# Side-chain replacements in a nanobody against the molybdopterin synthase catalytic subunit

The target is the molybdopterin synthase catalytic subunit from Alphaproteobacteria.

Target sequence: MRLVAVQEQDFDAGALLARLNSAGTGGMASFTGIVRQLPGGGLRALRLEHYPGMTEKALERLADEAEARWELTGCVIIHRVGRLEPGQNIVFAAASSAHRGDALAATAYLIDQLKTRAPFWKAEEMESGATHWVEAREADDEATAAWSETANATNLPRGQGRL

Starting nanobody, numbered sequentially: QVQLQESGGGLVQPGGSLRLSCAASGFTISDYLMSWVRQAPGEGREWVSSIEAEDGDTYYADSVKGRFTIARDNVKNTLYLLMDSLKSDDTAVYYCARWVASTGSQSWGQGTQVTVSS

A model of the two together, with the target as the first chain:
Amino acid sequence: MRLVAVQEQDFDAGALLARLNSAGTGGMASFTGIVRQLPGGGLRALRLEHYPGMTEKALERLADEAEARWELTGCVIIHRVGRLEPGQNIVFAAASSAHRGDALAATAYLIDQLKTRAPFWKAEEMESGATHWVEAREADDEATAAWSETANATNLPRGQGRL
Amino acid sequence: QVQLQESGGGLVQPGGSLRLSCAASGFTISDYLMSWVRQAPGEGREWVSSIEAEDGDTYYADSVKGRFTIARDNVKNTLYLLMDSLKSDDTAVYYCARWVASTGSQSWGQGTQVTVSS
């Protein structure tokens, strides 16, 4: 079972997990990302946009990589776009496998790679009425350049728990 | 220090052409997903076009496909947007953007104004 989507609509994590429980599944793991309030408060909503074509391709590639690295019975990535308020769902990532270790490792891989591999852009809509587009910092740019290589992805377990 | 400097905007009649430039410093543009994004008066930002790192695959919004061309010059470290068959709906501030993987956000330039007026 495989599902990769970029959508405005919310998702039902319970229903998606029920679908992942297919024949031969021994374990499932999932992550639900939720919009957080800013540390000082004041966030009314997050407006999230994707890069049409490119974002979908990046998510499909992540699912392909997870399926190639681990023995999965299911793989789900759903990322929302549009206007999202604090407390609302933003992303769901999940994997199922005959093996507990593969399900956990694949889900961790998807979450870890998602932020760095799938391009999105966002604005913060403040309770004050102000809207500003989120900007990167110079120190983050240097870390990104060092971190974007495949070598960082190899820190995740490969093929563990294939018993 | 990362900097993005847009130029080449101006006033043009419908059907006209412009070439926008974005001079980049502090990083190599071919290493990053680079984009043009525009903002019309009173509206949010709208994605226009992107060019991928390495392979250089290009992508366009439906509203500009066939009329606009994104390109980069790796020697000059400069991103371009060639704009043909301009319409009044293309009036906006055009921003150059670099996607930054570690934060999942962008470095933005200051923008250049394009005005298409009959």
């Amino acid at each position: 079972m495989r599902l990769v989507a970029v959508q405005e609509q919310d998702f039902d994590a319970g229903a998606l997990l029920a679908r992942l429980n297919s024949a031969g599944t021994g374990g499932m793991a999932s992550f639900t990302g939720i919009v957080r309030q800013l540390p000082g408060g004041g966030l009314r909503a997050l407006r999230l946009e994707h890069y049409p074509g490119m974002t979908e391709k990046a998510l499909e590639r992540l699912a392909d990589e997870a399926e190639a690295r681990w023995e999965l019975t299911g793989c789900v990535i759903i990322h929302r776009v549009g206007r999202l308020e604090p407390g609302q769902n933003i992303v769901f990532a999940a994997a199922s496998s005959a093996h507990r270790g593969d399900a956990l490792a694949a889900t961790a891989y998807l979450i870890d790679q998602l932020k760095t591999r799938a391009p999105f852009w966002k604005a913060e809509e403040m309770e004050s009425g102000a809207t500003h587009w989120v900007e990167a910092r110079e120190a983050d740019d240097e870390a990104t350049a060092a971190w974007s290589e495949t070598a960082n992805a190899t820190n995740l377990p490969r093929g563990q728990g294939r018993l | 220090q990362v900097q993005l400097q847009e130029s080449g905007g101006g006033l043009v009649q419908p059907g006209g052409s412009l070439r926008l430039s974005c001079a980049a410093s502090g990083f190599t543009i071919s290493d990053y997903l680079m984009s043009w994004v525009r903002q019309a008066p009173g509206e949010g930002r709208e994605w226009v076009s992107s060019i991928e790192a390495e392979d250089g695959d290009t992508y366009y919004a439906d509203s500009v496909k066939g009329r606009f061309t994104i390109a980069r010059d790796n020697v000059k470290n400069t991103l371009y947007l060639l704009m043909d068959s301009l319409k009044s709906d293309d009036t906006a501030v055009y921003y150059c953007a670099r996607w930054v993987a570690s934060t999942g956000s962008q470095s933005w330039g200051q923008g250049t104004q394009v005005t298409v007026s009959s």

All structures and outcomes here come from computed predictions of the interface, not from measurements.

## The CDR3 loop

Tryptophan in place of Val100, in the binder's CDR3, is predicted to bind far worse than the starting design. Valine rests against target Ala136, whereas the mutant cannot be placed reliably on the target. The indole ring is probably too large for this site.

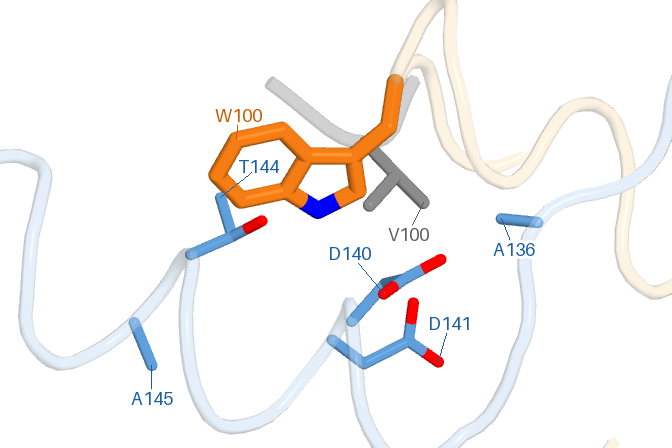
Tryptophan (orange) in place of Val100 (gray), overlaid on the earlier pose, with target Ala136, Asp140, Asp141 and Thr144 (blue). These views use one predicted model apiece and draw its polar contacts as dashes; the discussion ignores those that don't recur across predictions.

Aspartate in place of Gly104, also in CDR3, gives a large predicted loss. Glycine only grazes target Lys115 and Phe120, and the mutant has no dependable binding geometry. The added bulk, the charge or the loss of flexibility could be responsible.

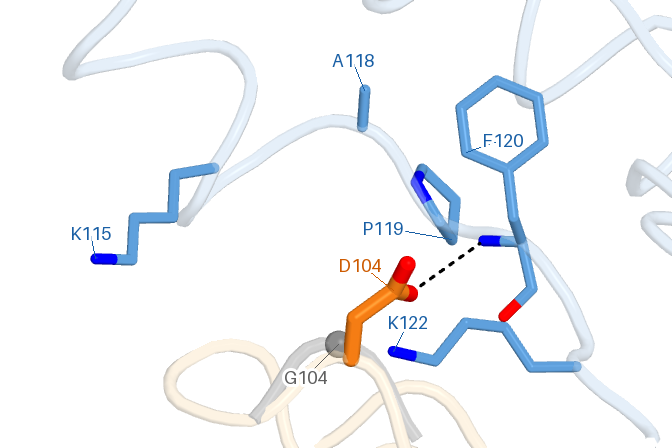
Aspartate in place of Gly104, with target Lys115, Ala118, Phe120 and Lys122.

Proline in place of Ala101 comes out ahead in the prediction, and this mutant becomes the current lead. Both residues make only marginal contact with target Thr116, so contacts do not explain the gain. Proline restricts the backbone and may hold CDR3 in a suitable shape.

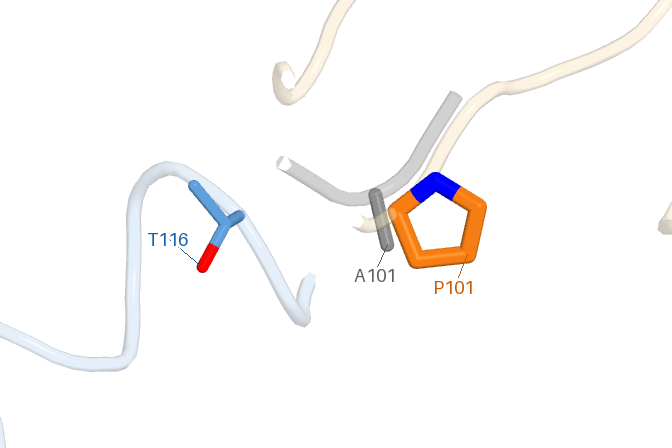
Proline in place of Ala101, with target Thr116 and the earlier binder overlaid on the new pose.

## CDR1 and CDR2

Glycine in place of Ser35, in CDR1, is predicted to be deleterious. Serine brushes target Tyr51, while glycine keeps no consistent contact. The small hydroxyl side chain may help support the surrounding binder surface.

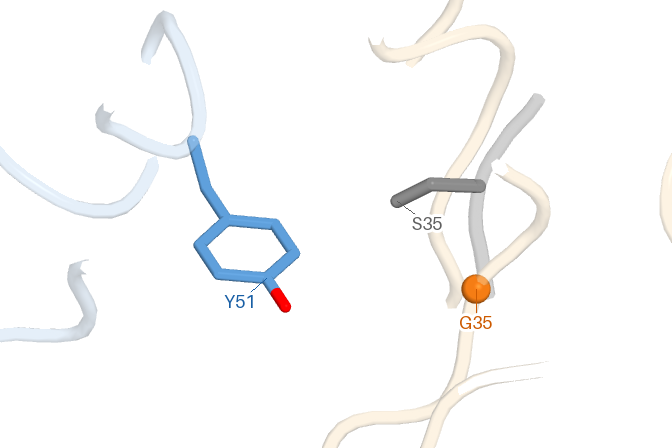
Glycine in place of Ser35, with target Tyr51.

Phenylalanine in place of Ser35 falls far behind the current lead in the prediction. Serine's light touch on target Tyr51 gives way to a complex that cannot be modelled with confidence. Together with the glycine result, this suggests room for a small side chain but not for a ring.

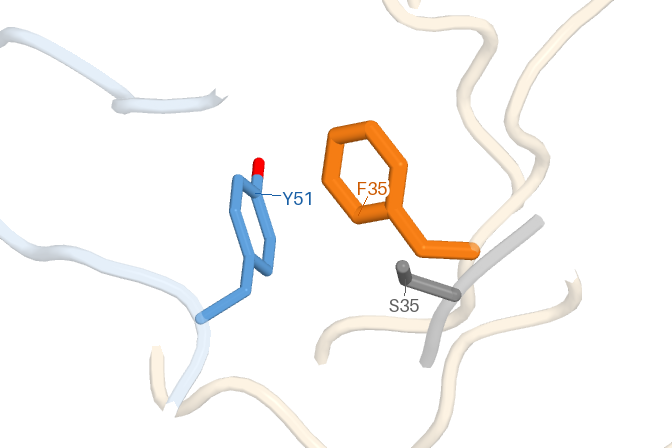
Phenylalanine in place of Ser35, with target Tyr51.

Valine in place of Tyr59, in CDR2, makes a much poorer predicted binder. Tyrosine lies against target Met54 and hydrogen-bonds to target Lys57; valine keeps only the methionine contact. Binder Trp47 also loses contact with Met54, and a salt bridge gained between binder Asp57 and Lys57 does not compensate. A short, branched side chain probably covers this patch less well than an aromatic ring.

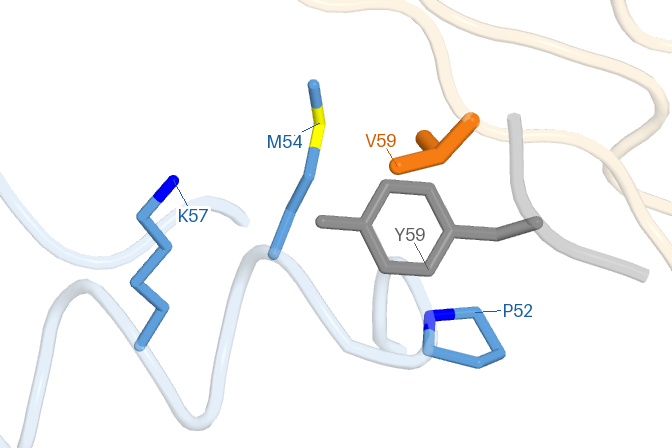
Valine in place of Tyr59, with target Pro52, Met54 and Lys57.

## CDR3 beside the target's Val134–Ala136 loop

Glycine in place of Ser107 is a predicted loss. Serine lightly touches target Glu135 and Ala136, and glycine only Ala136, although binder Gln106 gains packing against target Tyr51. These changes are small, so extra flexibility in CDR3 may be the cost.

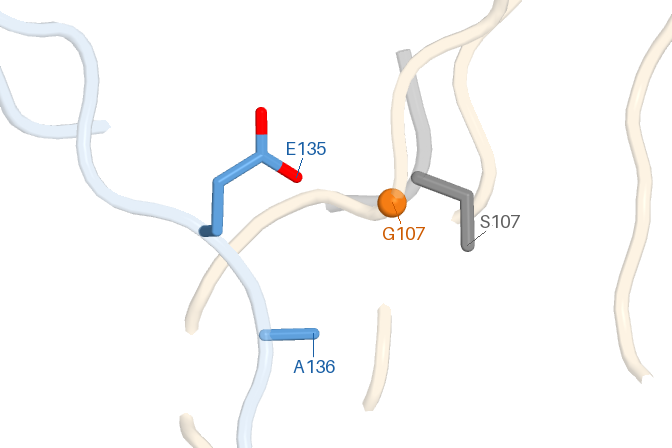
Glycine in place of Ser107, with target Glu135 and Ala136.

With tyrosine in place of Ser105, the nanobody is predicted to bind worse. Serine contacts target Ala136, and the ring extends this to target Lys122 and Val134. However, binder Trp108 loses its hydrogen bond to the Val134 backbone, which may outweigh the added packing.

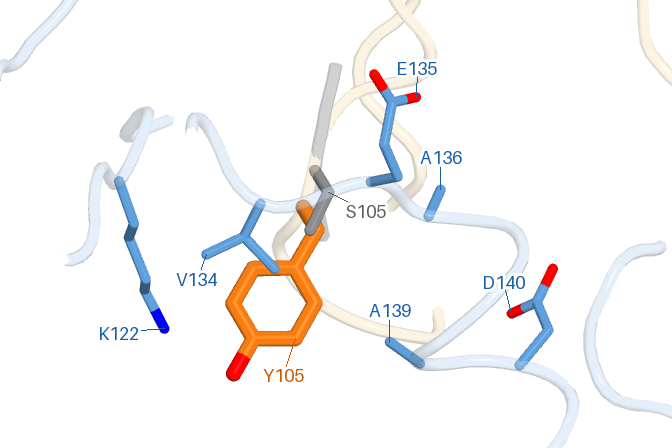
Tyrosine in place of Ser105, with target Lys122, Val134, Glu135 and Ala136.

Lysine in place of Ser105 is predicted to be neutral, and the current lead keeps serine. Lysine adds target Val134 and Glu135 to the existing Ala136 contact. Its flexible chain seems to fit along this loop, but the wider contact brings no evident benefit.

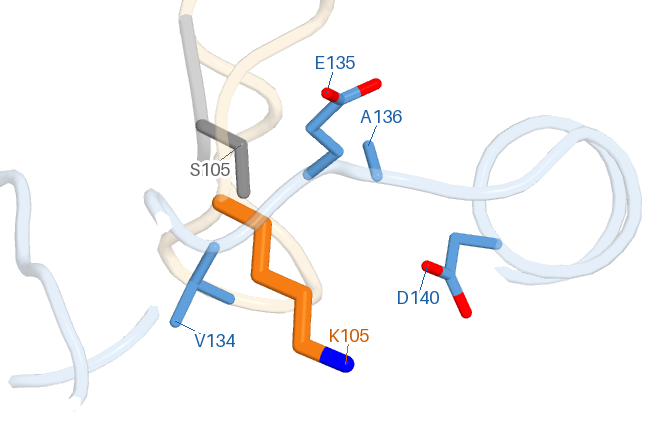
Lysine in place of Ser105, with target Val134, Glu135, Ala136 and Asp140.

## CDR2 beside the target's Tyr51–Met54 segment

Tyrosine in place of Ser50 is predicted to be strongly deleterious. Serine sits against target Met54; tyrosine also reaches target Tyr51 and Pro52 and hydrogen-bonds to their backbone, while binder Tyr59 gains contact with target Gly53. In exchange, binder Trp47 loses its packing against Tyr51 and Met54, and binder Ser105 loses target Ala136. The ring appears to make its contacts by displacing existing ones.

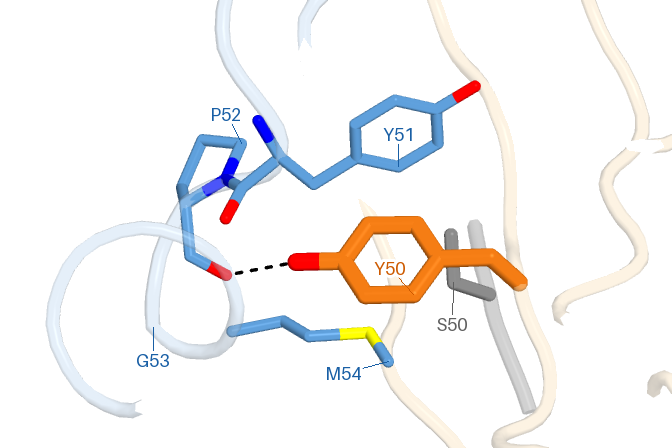
Tyrosine in place of Ser50, with target Tyr51, Pro52, Gly53 and Met54.

## CDR3 beside the target's Lys115–Lys122 segment

Asparagine in place of Gly104 is predicted to be beneficial and joins Pro101 in the current lead. Where glycine only skims target Lys115 and Phe120, asparagine hydrogen-bonds to the backbone of target Lys115, Ala118 and Phe120. Its neutral amide can both donate and accept hydrogen bonds, which probably suits backbone groups left available where a helix turns into a loop. The gain comes despite binder Trp47 losing contact with target Tyr51.

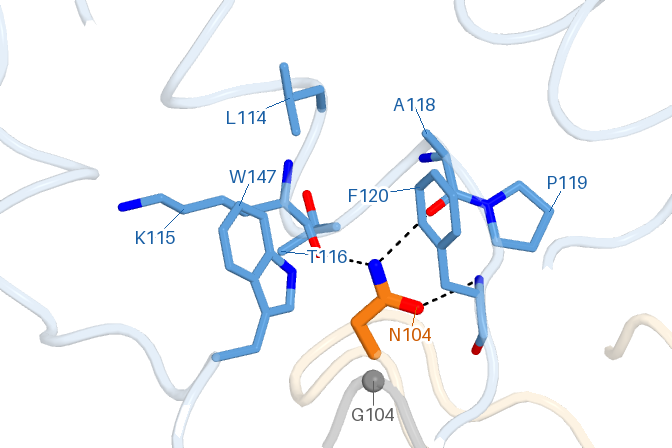
Asparagine in place of Gly104, with target Lys115, Ala118, Pro119 and Phe120.

Methionine in place of Gln106 comes out far behind in the prediction. Glutamine hydrogen-bonds to target Tyr51 and the backbone of target Phe120. Methionine trades these bonds for packing against Tyr51, while keeping the contact with target Trp121 and the main-chain hydrogen bond with target Ala136. Binder Trp47 also loses target Met54. A long, flexible side chain may be costly here when it has no polar anchor.

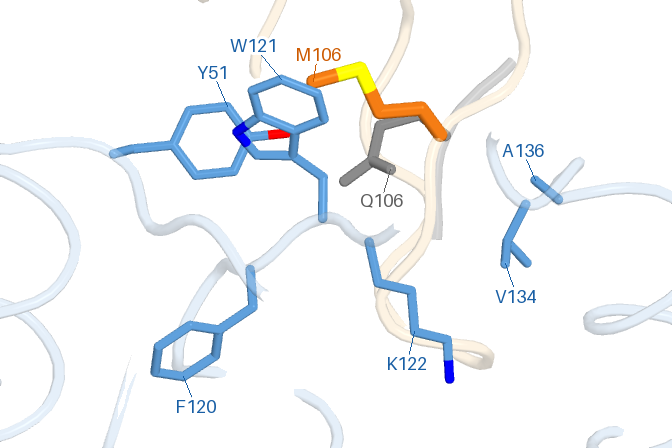
Methionine in place of Gln106, with target Tyr51, Phe120, Trp121 and Ala136.

Proline in place of Gln106 yields a better predicted binder and is carried into the current lead. It also gives up glutamine's side-chain hydrogen bonds, so those are not essential. The packing against target Trp121 and the main-chain bond with target Ala136 remain, and binder Trp99 now reaches target Tyr51. Unlike methionine, the compact ring may stiffen the loop and leave room for its neighbours.

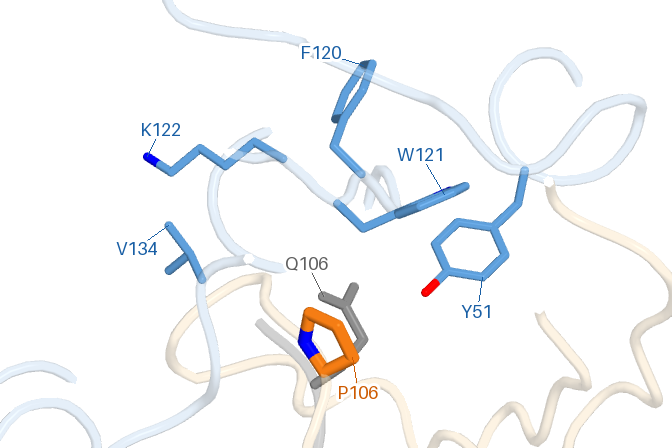
Proline in place of Gln106, with target Tyr51, Phe120, Trp121 and Val134.

Aspartate in place of Asn104 brings a large predicted loss. The hydrogen bonds to the backbone of target Lys115, Ala118 and Phe120 disappear, and aspartate lies against target Phe120 and Lys122 instead. Binder Ser102 also loses packing against target Thr144. A carboxylate cannot donate hydrogen bonds to backbone carbonyls, which plausibly explains both aspartate mutants at this position.

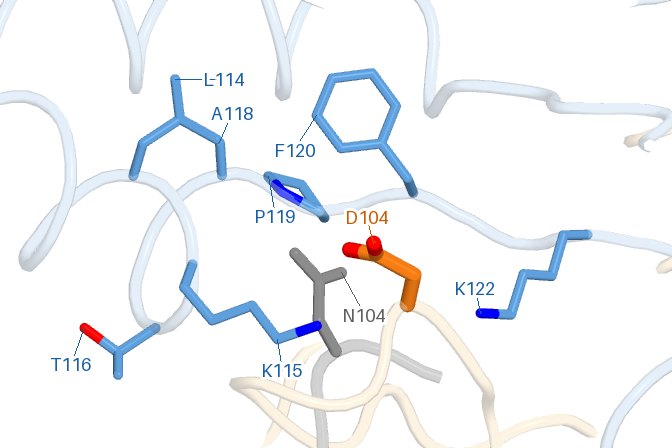
Aspartate in place of Asn104, with target Lys115, Ala118, Phe120 and Lys122.

## CDR3 between target Lys122 and Ala136

Isoleucine in place of Ser105 is predicted to bind much worse. In the current lead, serine hydrogen-bonds to the backbone of target Ala136; isoleucine instead presses against target Lys122, Val134 and Glu135. Binder Asn104 loses its bonds to target Lys115 and Ala118, and binder Val37 loses target Trp121, although binder Trp99 and Asn104 gain contacts with target Phe120. The branched side chain appears to shift the loop away from its anchors.

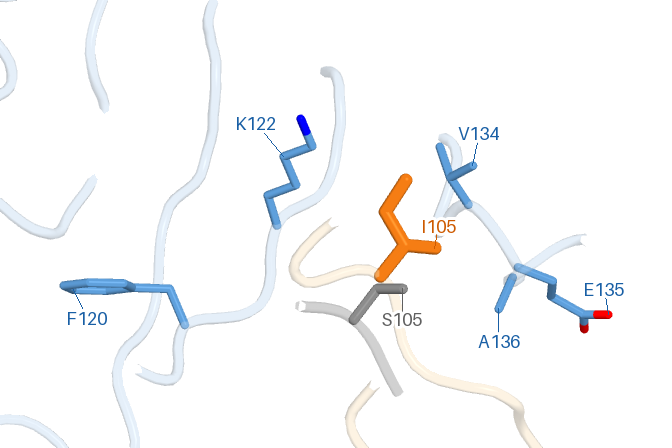
Isoleucine in place of Ser105, with target Lys122, Val134, Glu135 and Ala136.

Aspartate in place of Ser105 comes out behind in the prediction. It forms a salt bridge with target Lys122 and touches target Glu135 and Ala136, but lacks serine's hydrogen bond to the Ala136 backbone. Binder Trp99 and Ser102 lose packing against target Ala118 and Thr144, respectively. The new charge pair apparently does not repay these losses.

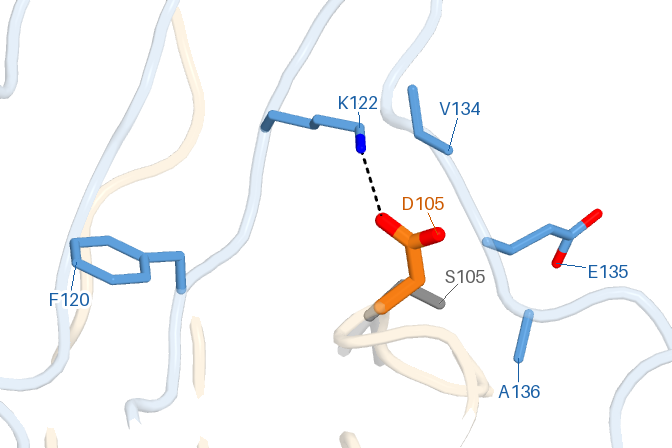
Aspartate in place of Ser105, with target Lys122, Glu135 and Ala136.

## The whole interface

The best design carries proline in place of Ala101, asparagine in place of Gly104 and proline in place of Gln106. It is predicted to bind far better than the starting nanobody, and its interface is modelled with confidence.

Final sequence: QVQLQESGGGLVQPGGSLRLSCAASGFTISDYLMSWVRQAPGEGREWVSSIEAEDGDTYYADSVKGRFTIARDNVKNTLYLLMDSLKSDDTAVYYCARWVPSTNSPSWGQGTQVTVSS

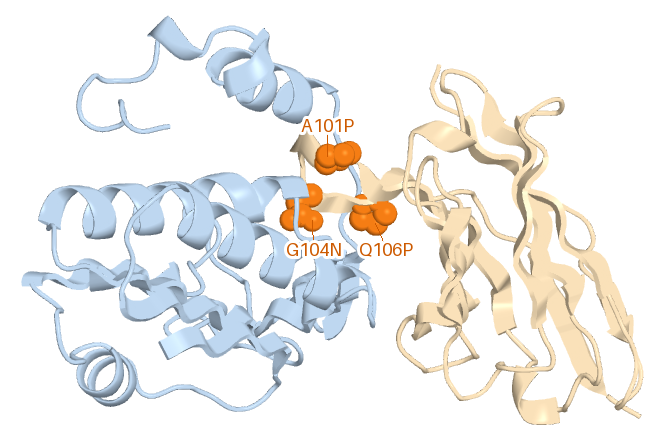
The final complex, with the target in pale blue, the binder in pale orange and the replaced side chains as orange spheres.

The predictions favor a binder that covers the target's nonpolar patches with aromatic side chains. Binder Trp47 and Tyr59 cover the region around target Met54, with binder Glu52 pairing with target Lys57 nearby. Binder Trp99 spans target Tyr51 and Thr116 to Pro119, while framework residues Val37, Arg45 and Trp108 gather around target Trp121. Of these binder positions, only Tyr59 is tested by replacement.

In CDR3, the predictions favor a neutral amide at 104 that bonds to the target backbone, proline at 101 and 106, and valine over tryptophan at 100. Serine suits binder positions 35, 50, 105 and 107, with lysine tolerated at 105 in an earlier lead. They disfavor aromatic rings at 35, 50 and 105, glycine at 35 and 107, aspartate at 104 and 105, valine at 59, isoleucine at 105 and methionine at 106. Added contacts tend to bring no predicted gain when they disturb those that neighbouring residues already make.